# Shaping a nanobody interface against a LuxR-type helix-turn-helix protein

## The target surface

The surface covered by the nanobody consists of helical segments and neighboring loops, where aliphatic side chains lie among polar ones. It belongs to an HTH luxR-type domain-containing protein from unclassified Bacteroidota, and the sequence used may represent a single domain.

Target sequence: MIGKHVAEIVNLNIMSHESKPLLTQSEIIVLNLLSQGFKRSVVASKMGNSINAVNFHCKNIFRKLETDNLVTALEKARQQKIL

Starting nanobody (VHH): QVQLVESGGGLVQAGDSLRLSCAASGRIDSQPTVAWFRQAPGKEREFVAAIIWLIDKTYYADSVRGRFTISKDNAKNTVNLRMNSLKSEDTAIYYCAAGKSKGYYGILLEEEVAYWGQGTQVTVSS

This is the structural model for those sequences.
């Protein structure tokens, strides 16, 4: 009981100020693979997704991290301990 | 269709180590997170550890961090939980679970689980 409630409280605090969205698991997977140097086509293959799906995830990642390119997205993700 | 089968449970003494395995039959790649939960007698089931299969990123409940290690074996299509320095409070039924977290970094909530195993008993005597 205590461990579950503590974990839930920590997760809610990670979400920070209520309506601000966090990265989804798919977005974390995409970002993590890109951080390893894989091209988007390879990321799509590894995930069993189309490249259009990976591009959609990248667009959402950039929007959520308030960046417009992969280099700054990766930098912000490391600063926020997302990676 | 995915089936999850736990093994490796048993009776051990406090301070011992034990290794649980979760074998997946079928495709688990639609469920990116594999996790262990546990339920002690009279308590609610709680999250223990998780791994995001494709990227090997791991997460732990505070109560087990430093003592338990989750890992995967691609060749055997299994996820393992190595439990060191076991305590009597670790006594529980341990469940393997697969699912997709909606926004918590690697921590899987019960409502996010798509597939549960049957569970394996771990008993730690003093």
């Amino acid at each position: 009981m205590i461990g579950k409630h503590v974990a839930e409280i920590v997760n809610l605090n990670i979400m920070s100020h209520e309506s601000k969205p966090l990265l989804t698991q798919s977005e974390i997977i995409v970002l993590n693979l890109l951080s390893q140097g894989f091209k988007r086509s390879v990321v799509a293959s590894k995930m069993g997704n189309s490249i259009n799906a990976v591009n959609f995830h990248c667009k959402n990642i950039f929007r959520k991290l308030e960046t417009d390119n992969l280099v700054t997205a990766l930098e912000k993700a490391r600063q926020q301990k997302i990676l | 269709q995915v089936q999850l089968v736990e093994s490796g449970g048993g009776l051990v003494q406090a301070g011992d180590s034990l290794r649980l395995s979760c074998a997946a039959s079928g495709r688990i790649d639609s469920q990116p997170t594999v996790a262990w939960f546990r339920q002690a007698p009279g308590k609610e089931r709680e999250f223990v550890a998780a791994i995001i299969w494709l990227i090997d990123k791991t997460y732990y409940a505070d109560s087990v961090r430093g003592r338990f290690t989750i890992s995967k074996d691609n060749a055997k299509n299994t996820v393992n939980l190595r439990m060191n320095s076991l305590k009597s409070e670790d006594t529980a039924i341990y469940y393997c679970a697969a699912g997709k977290s909606k926004g918590y970094y690697g921590i899987l909530l019960e409502e996010e689980v798509a597939y549960w195993g049957q569970g394996t008993q771990v008993t730690v005597s003093s």

All structures are predicted, and every effect on binding comes from a computed assessment of the interface rather than from an experiment. Each step makes substitutions in the best design so far, called the reference. Residues are numbered sequentially along each chain, without an antibody numbering scheme.

## The CDR loops and the target helices

Step 1 introduces Ile55Leu/Ser101Asn, in CDR2 and CDR3 respectively. The starting nanobody cannot be placed reliably on the target, so neither original residue has defined contacts. The variant ranks lower and is discarded. Its placement is also uncertain, leaving no structural explanation.

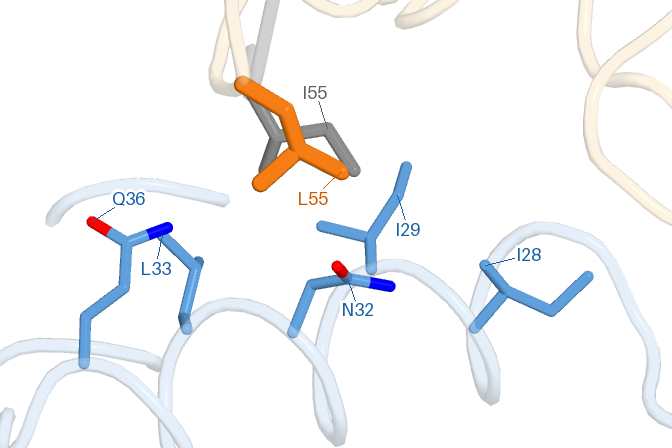
Ile55Leu near target Ile28, Ile29, Asn32 and Leu33, with the old side chain in gray, the new one in orange and target residues in blue. Dashes in these pictures mark polar contacts in a single prediction; the text goes by what most predictions agree on, which may be fewer bonds.

Step 2 makes Ile28Leu/Gln31Glu in CDR1, again at positions without assignable contacts. The calculation favors this pair, and the variant becomes the reference. A defined pose emerges, in which Glu31 hydrogen-bonds to target Ser26, bonds through its backbone to target Gln25 and rests against target Ile29. Binder Leu28 finds no lasting partner. The carboxylate, a good hydrogen-bond acceptor, may help locate the loop, although neither substitution is tested alone.

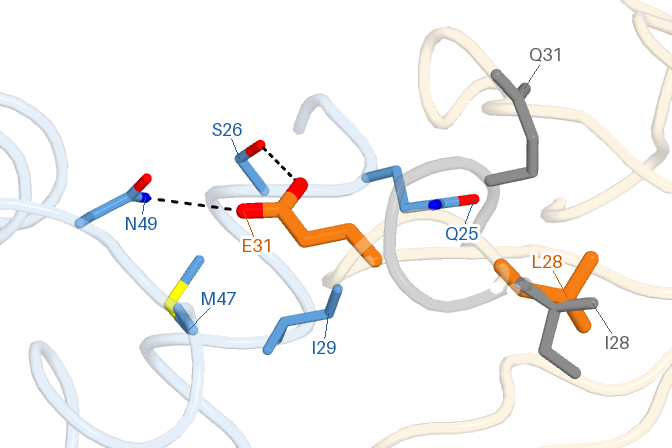
Ile28Leu/Gln31Glu with target Gln25, Ser26, Ile29, Met47 and Asn49, the earlier binder superimposed on the new pose.

In step 3, Ile55Leu alters a CDR2 side chain that now lies against Ile29, Asn32 and Leu33 on a target helix. The variant is expected to be a weaker binder, and it loses the defined pose. Since the two residues are isomers, this patch probably responds to shape as well as hydrophobicity.

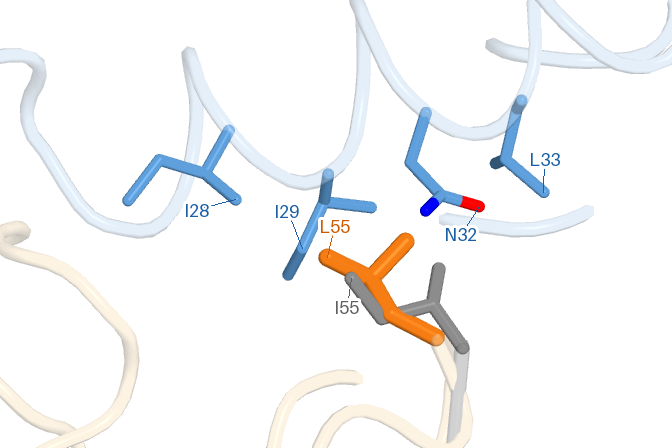
Ile55Leu superimposed on the earlier pose, beside target Ile28, Ile29, Asn32 and Leu33.

Step 4, Ile55Val, shortens the same side chain at its contact with target Ile29, Asn32 and Leu33. The calculation disfavors it, and no dependable pose results. Valine retains the β-branch but has one carbon fewer, suggesting that the reach of isoleucine matters too.

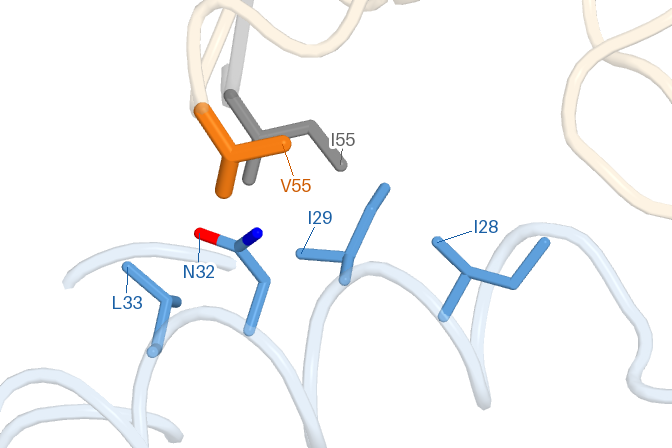
Ile55Val with target Ile28, Ile29, Asn32 and Leu33.

Step 5 tests Ile55Val/Lys57Leu, changing both the helix contact and a CDR2 lysine that only grazes target Ile28, Ile82 and Leu83. The pair ranks below the reference. Its binding geometry is unresolved, and because the valine is unfavorable by itself, little can be inferred about Leu57.

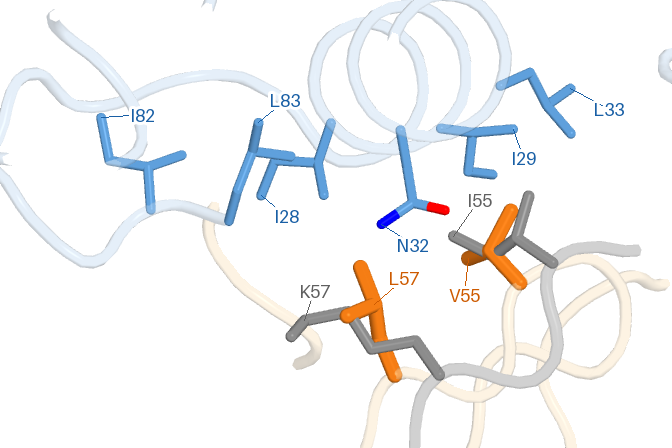
Ile55Val/Lys57Leu with target Ile28, Ile29, Asn32, Leu33, Ile82 and Leu83.

Step 6, Ile55Val/Ser101Pro, combines that change at the helix with replacement of a CDR3 serine that brushes target Gln25. Weaker binding is predicted, so the step 2 design remains the reference. The variant has no reliable placement, and any benefit of the proline appears insufficient to offset the valine.

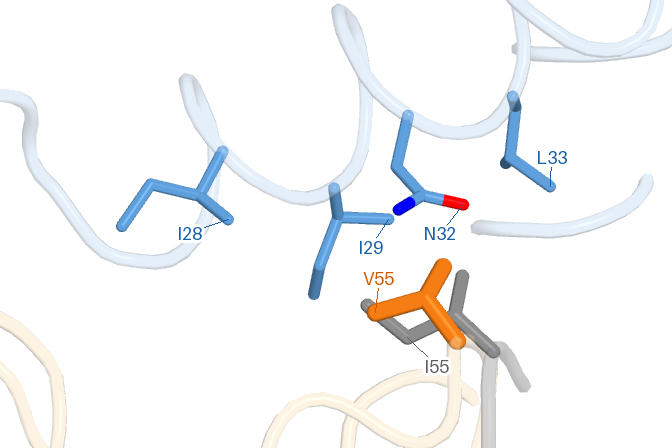
The Ile55Val component of the pair, beside target Ile28, Ile29, Asn32 and Leu33.

## CDR1 and CDR3 around target Gln25

Step 7 introduces Glu31Thr/Leu109Arg. Glu31 engages target Gln25, Ser26 and Ile29, whereas Leu109 in CDR3 has no consistent partner. The ranking is essentially unchanged, and the reference stays. Neither new residue holds a contact, and as the pose shifts, binder Ser30 loses its hydrogen bond to the backbone of target Met47. In exchange, binder Pro32 meets target Ile29, Lys100 bonds to target Ser26, and the Ser101 backbone bonds to target Gln25. Other residues thus take over the partners of Glu31, which plausibly balances the loss.

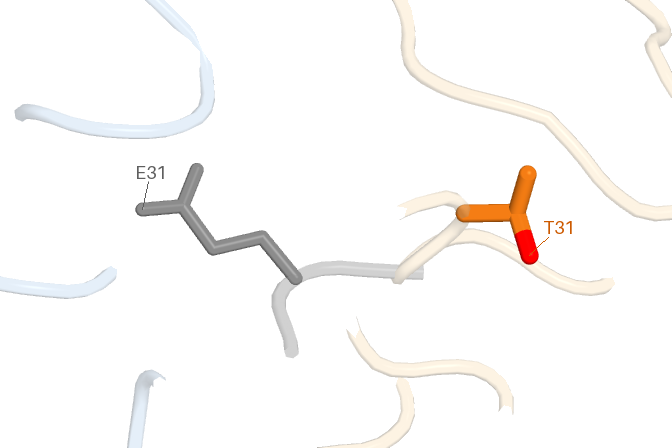
Glu31Thr with the earlier binder superimposed on the new pose and no target residue near enough to draw.

Step 8 makes Pro32Tyr/Ser101Pro. In the reference, Pro32 of CDR1 lacks a persistent contact and Ser101 only skims target Gln25. This variant ranks higher and is carried forward. In an adjusted pose, Pro101 lies against target Gln25, Tyr32 touches it lightly, and Glu31 additionally reaches target Met47. Proline may stiffen CDR3 while offering its ring as a packing surface, but the simultaneous change in CDR1 could contribute as well.

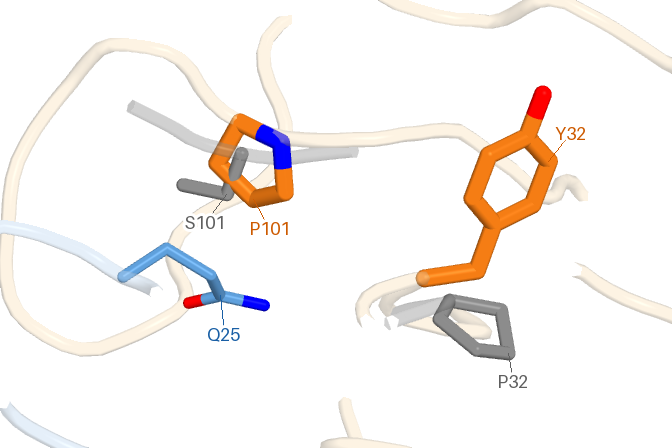
Pro32Tyr/Ser101Pro around target Gln25, the earlier binder superimposed on the new pose.

## The target's C-terminus and the neighboring surface

Step 9, Lys57Arg, replaces a lysine that now hydrogen-bonds to the backbone of Leu83, the target's terminal residue. The calculation shows no clear preference, and lysine is retained. With a shift in pose, arginine bonds to the backbones of target Lys81 and Leu83 and leans on the latter. Additional polar contacts at a chain end may be worth little because water competes for them.

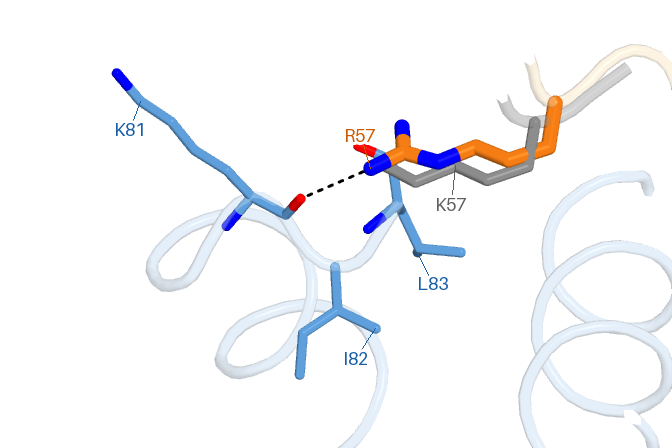
Lys57Arg beside target Lys81, Ile82 and Leu83.

In step 10, Leu109Phe enlarges a CDR3 residue that makes no regular contact with the target. The variant ranks about level with the reference and is not adopted. Although the pose moves, phenylalanine also remains unengaged, so its larger nonpolar surface presumably goes unused.

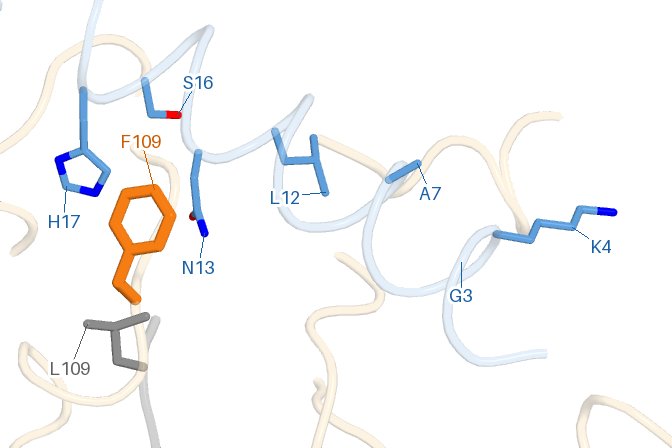
Leu109Phe with target residues including Lys4, Ala7, Leu12 and His17.

Step 11 applies Thr33Gln to a CDR1 residue hydrogen-bonded to target Gln25. Predicted binding is about the same, and threonine stays. Glutamine preserves the bond, and in the shifted pose binder Tyr59 meets target Met15 while binder Asp62 bonds to the backbones of target Ile14 and Ser16. Either polar side chain seems adequate at position 33; why the added contacts bring no gain is unclear.

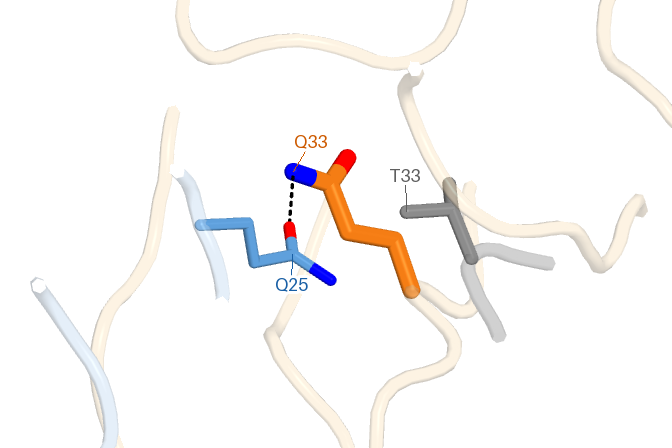
Thr33Gln next to target Gln25.

Step 12 places two aromatic residues in CDR2 through Ile55Phe/Lys57Tyr. Ile55 sits against target Ile29, Asn32 and Leu33, and Lys57 bonds to the backbone of target Leu83. The pair is strongly disfavored by the calculation, and the nanobody can no longer be positioned with confidence. A phenyl ring may be too bulky for a site that also disfavors leucine and valine, though the effect of the tyrosine cannot be separated.

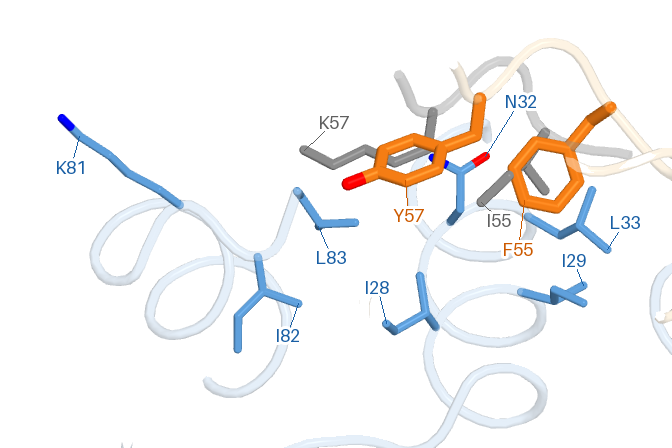
Ile55Phe/Lys57Tyr with target Ile28, Ile29, Asn32, Leu33 and Lys81 to Leu83.

## The CDR3 tyrosines and the target loops

Step 13 tests Ile52Val/Tyr105Phe. Ile52 in CDR2 contacts target Gln25 and Ile29, while Tyr105 in CDR3 lies against target Ile14, Lys20 and Ile82. The variant is expected to be a weaker binder. In its altered pose, Val52 keeps only target Ile29, and Phe105 has no stable contact. Both substitutions trim a side chain, so the missing carbon, the missing hydroxyl or both may loosen the fit.

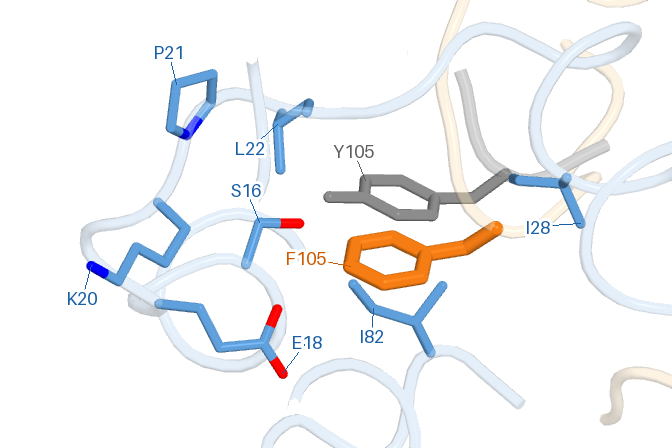
Tyr105Phe with target residues including Lys20, Leu22, Ile28 and Ile82.

Step 14, Leu54His/Tyr104Val, replaces a CDR2 leucine resting on target Lys46 and Met47 and a CDR3 tyrosine resting on target Leu22. It ranks lower. The nanobody adopts a different pose, with His54 disengaged and Val104 against target Ile29 and Leu33, the patch that Ile55 occupies in the reference. Losing nonpolar packing at two separate sites may undermine the original orientation.

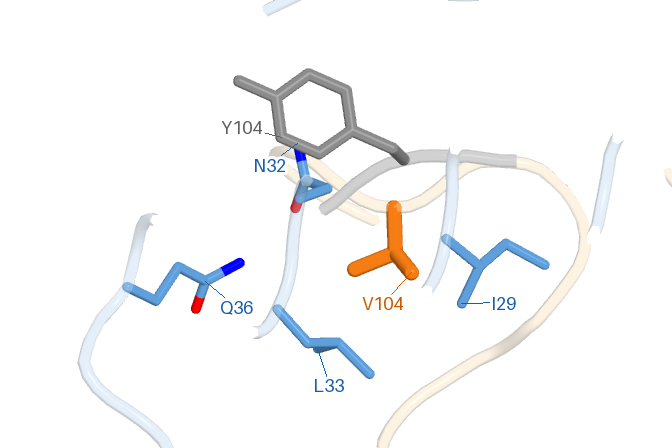
Tyr104Val near target Ile29, Asn32, Leu33 and Gln36, the earlier binder superimposed on the new pose.

Step 15 introduces Lys100Pro/Tyr104Phe within CDR3, where the lysine makes glancing contact with target Ser26 and the tyrosine covers target Leu22. Much weaker binding is predicted, and no trustworthy pose is obtained. Proline removes a backbone NH and restricts conformation, which might distort the loop, but this step alone cannot apportion the loss.

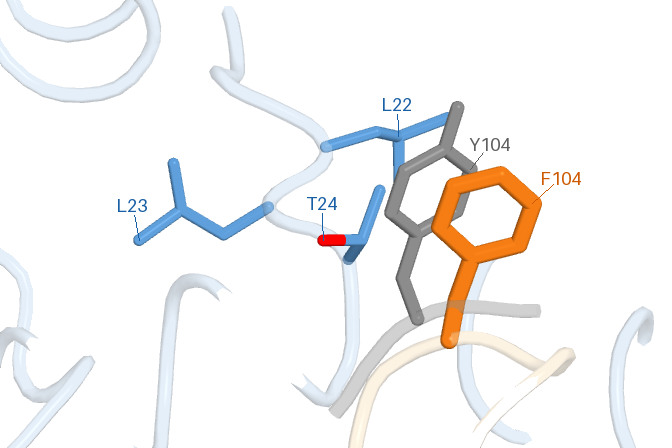
Tyr104Phe beside target Leu22, Leu23 and Thr24.

Step 16 makes Glu31Tyr/Tyr104Phe. Glu31 hydrogen-bonds to target Gln25 and Ser26 and lies against target Ile29 and Met47, while Tyr104 meets target Leu22. The variant ranks far lower, leaving the step 8 design as the reference. Its contacts cannot be determined. One possibility is that a large ring does not fit the space used by glutamate, whereas the small threonine of step 7 allows a compensating rearrangement.

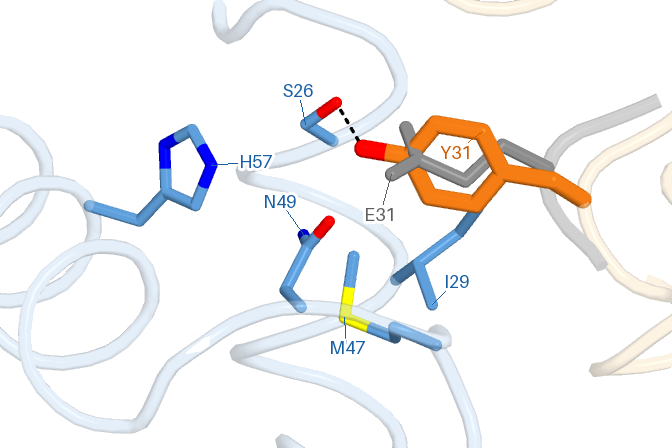
Glu31Tyr among target Ser26, Ile29, Met47, Asn49 and His57.

## The flanks of the interface

In step 17, Ser30Arg/Leu109Phe changes a CDR1 serine bonded to the backbone of target Met47, together with the unengaged CDR3 leucine. The calculation neither favors nor disfavors the pair, which is not kept. Arg30 bonds to the backbones of target Ser45 and Lys46 and lies along target Met47, while Phe109 again finds no partner. One way of holding the target backbone apparently replaces another of similar value.

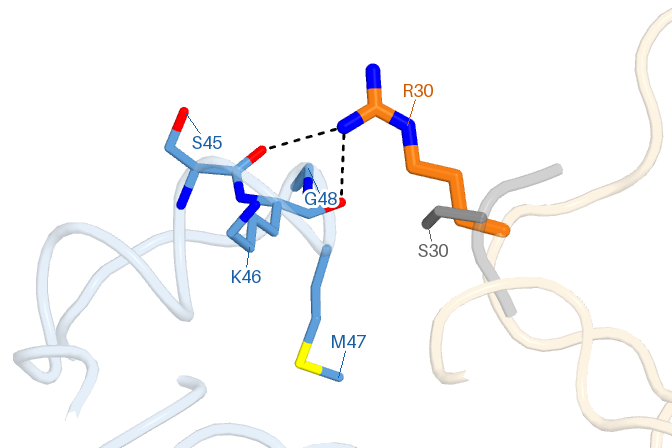
Ser30Arg with target Ser45, Lys46, Met47 and Gly48.

Step 18, Tyr104Phe/Glu111Asp, alters the ring on target Leu22 and a CDR3 glutamate in marginal contact with target Met1. The ranking hardly moves, and the reference is retained. After a shift in pose, Phe104 contacts target Val10 and Leu22, and Asp111 has no lasting partner. The hydroxyl at position 104 therefore seems dispensable. This points to Lys100Pro and Glu31Tyr as the likelier causes of the losses in steps 15 and 16, without isolating either.

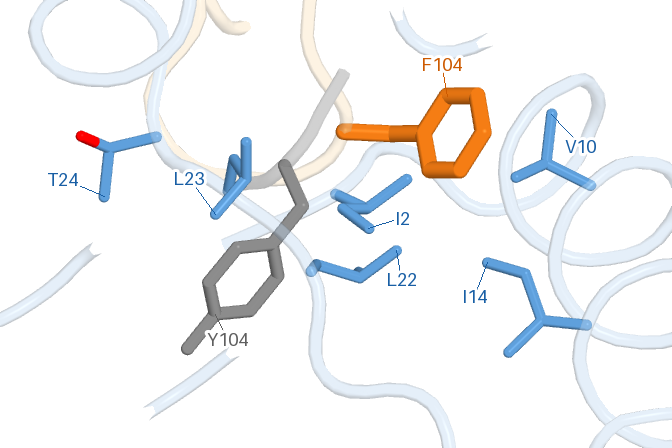
Tyr104Phe with target residues including Val10, Ile14 and Leu22.

Step 19 applies Lys57Met to the CDR2 lysine that bonds to the backbone of target Leu83. The variant is expected to be a much stronger binder and becomes the reference. Met57 gives up that bond and settles against target Ile28 and Asn32, and the accompanying shift brings binder Tyr105 onto target Leu23. A flexible, uncharged chain can probably pack beside Ile55 without the cost of stripping water from lysine or arginine. Leucine and tyrosine appear at position 57 only alongside substitutions of Ile55, so their own suitability remains open.

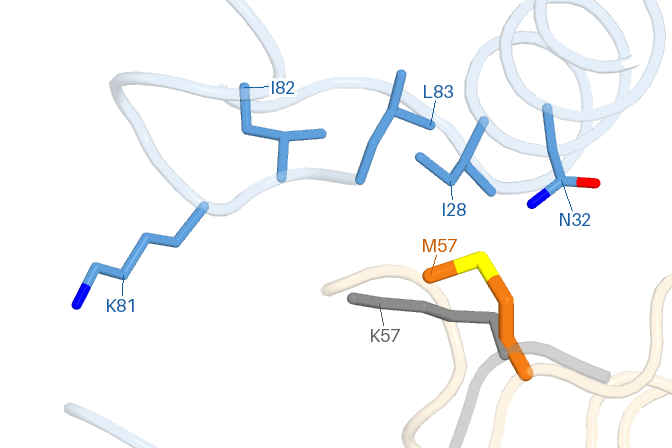
Lys57Met with target Ile28, Asn32, Lys81, Ile82 and Leu83.

## The assembled interface

The best design overall carries Ile28Leu/Gln31Glu/Pro32Tyr/Lys57Met/Ser101Pro. It ranks far above the starting nanobody, and its interface is predicted with confidence.

Final sequence: QVQLVESGGGLVQAGDSLRLSCAASGRLDSEYTVAWFRQAPGKEREFVAAIIWLIDMTYYADSVRGRFTISKDNAKNTVNLRMNSLKSEDTAIYYCAAGKPKGYYGILLEEEVAYWGQGTQVTVSS

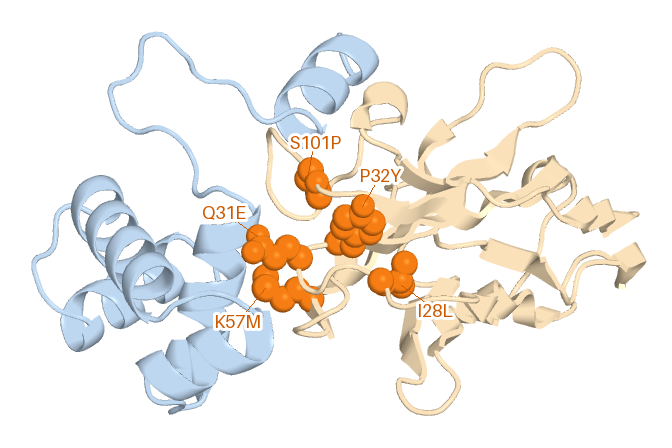
The final complex, with the target in pale blue, the binder in pale orange and side chains that differ from the start as orange spheres.

The predictions favor nonpolar CDR2 side chains along the target helix bearing Ile28, Ile29, Asn32 and Leu33: isoleucine at binder position 55 and methionine at 57, supported by Ile52. On the flanks, binder Leu54 covers target Met47, an aromatic ring at 104 covers target Leu22, and Tyr105 meets target Leu23 and Ile28.

Around target Gln25, the favored arrangement is more polar. This glutamine hydrogen-bonds to binder Thr33, for which glutamine also serves, and to the backbones of binder Glu31 and Gly106, with Lys100 and Pro101 packed against it. Glu31 also bonds to target Ser26 and Asn49, Lys100 to target Ser26, and Ser30 to the backbone of target Met47.

The calculations argue against reshaping or shortening Ile55. With less certainty, because the evidence comes from paired substitutions, they discourage aromatic residues at 31 or 55, proline at 100, and the combinations Ile52Val/Tyr105Phe and Leu54His/Tyr104Val. Longer polar side chains at 30, 33 or 57 and changes at 109 bring no clear predicted benefit, whereas well-fitted nonpolar packing against the helix accompanies the clearest computed gain.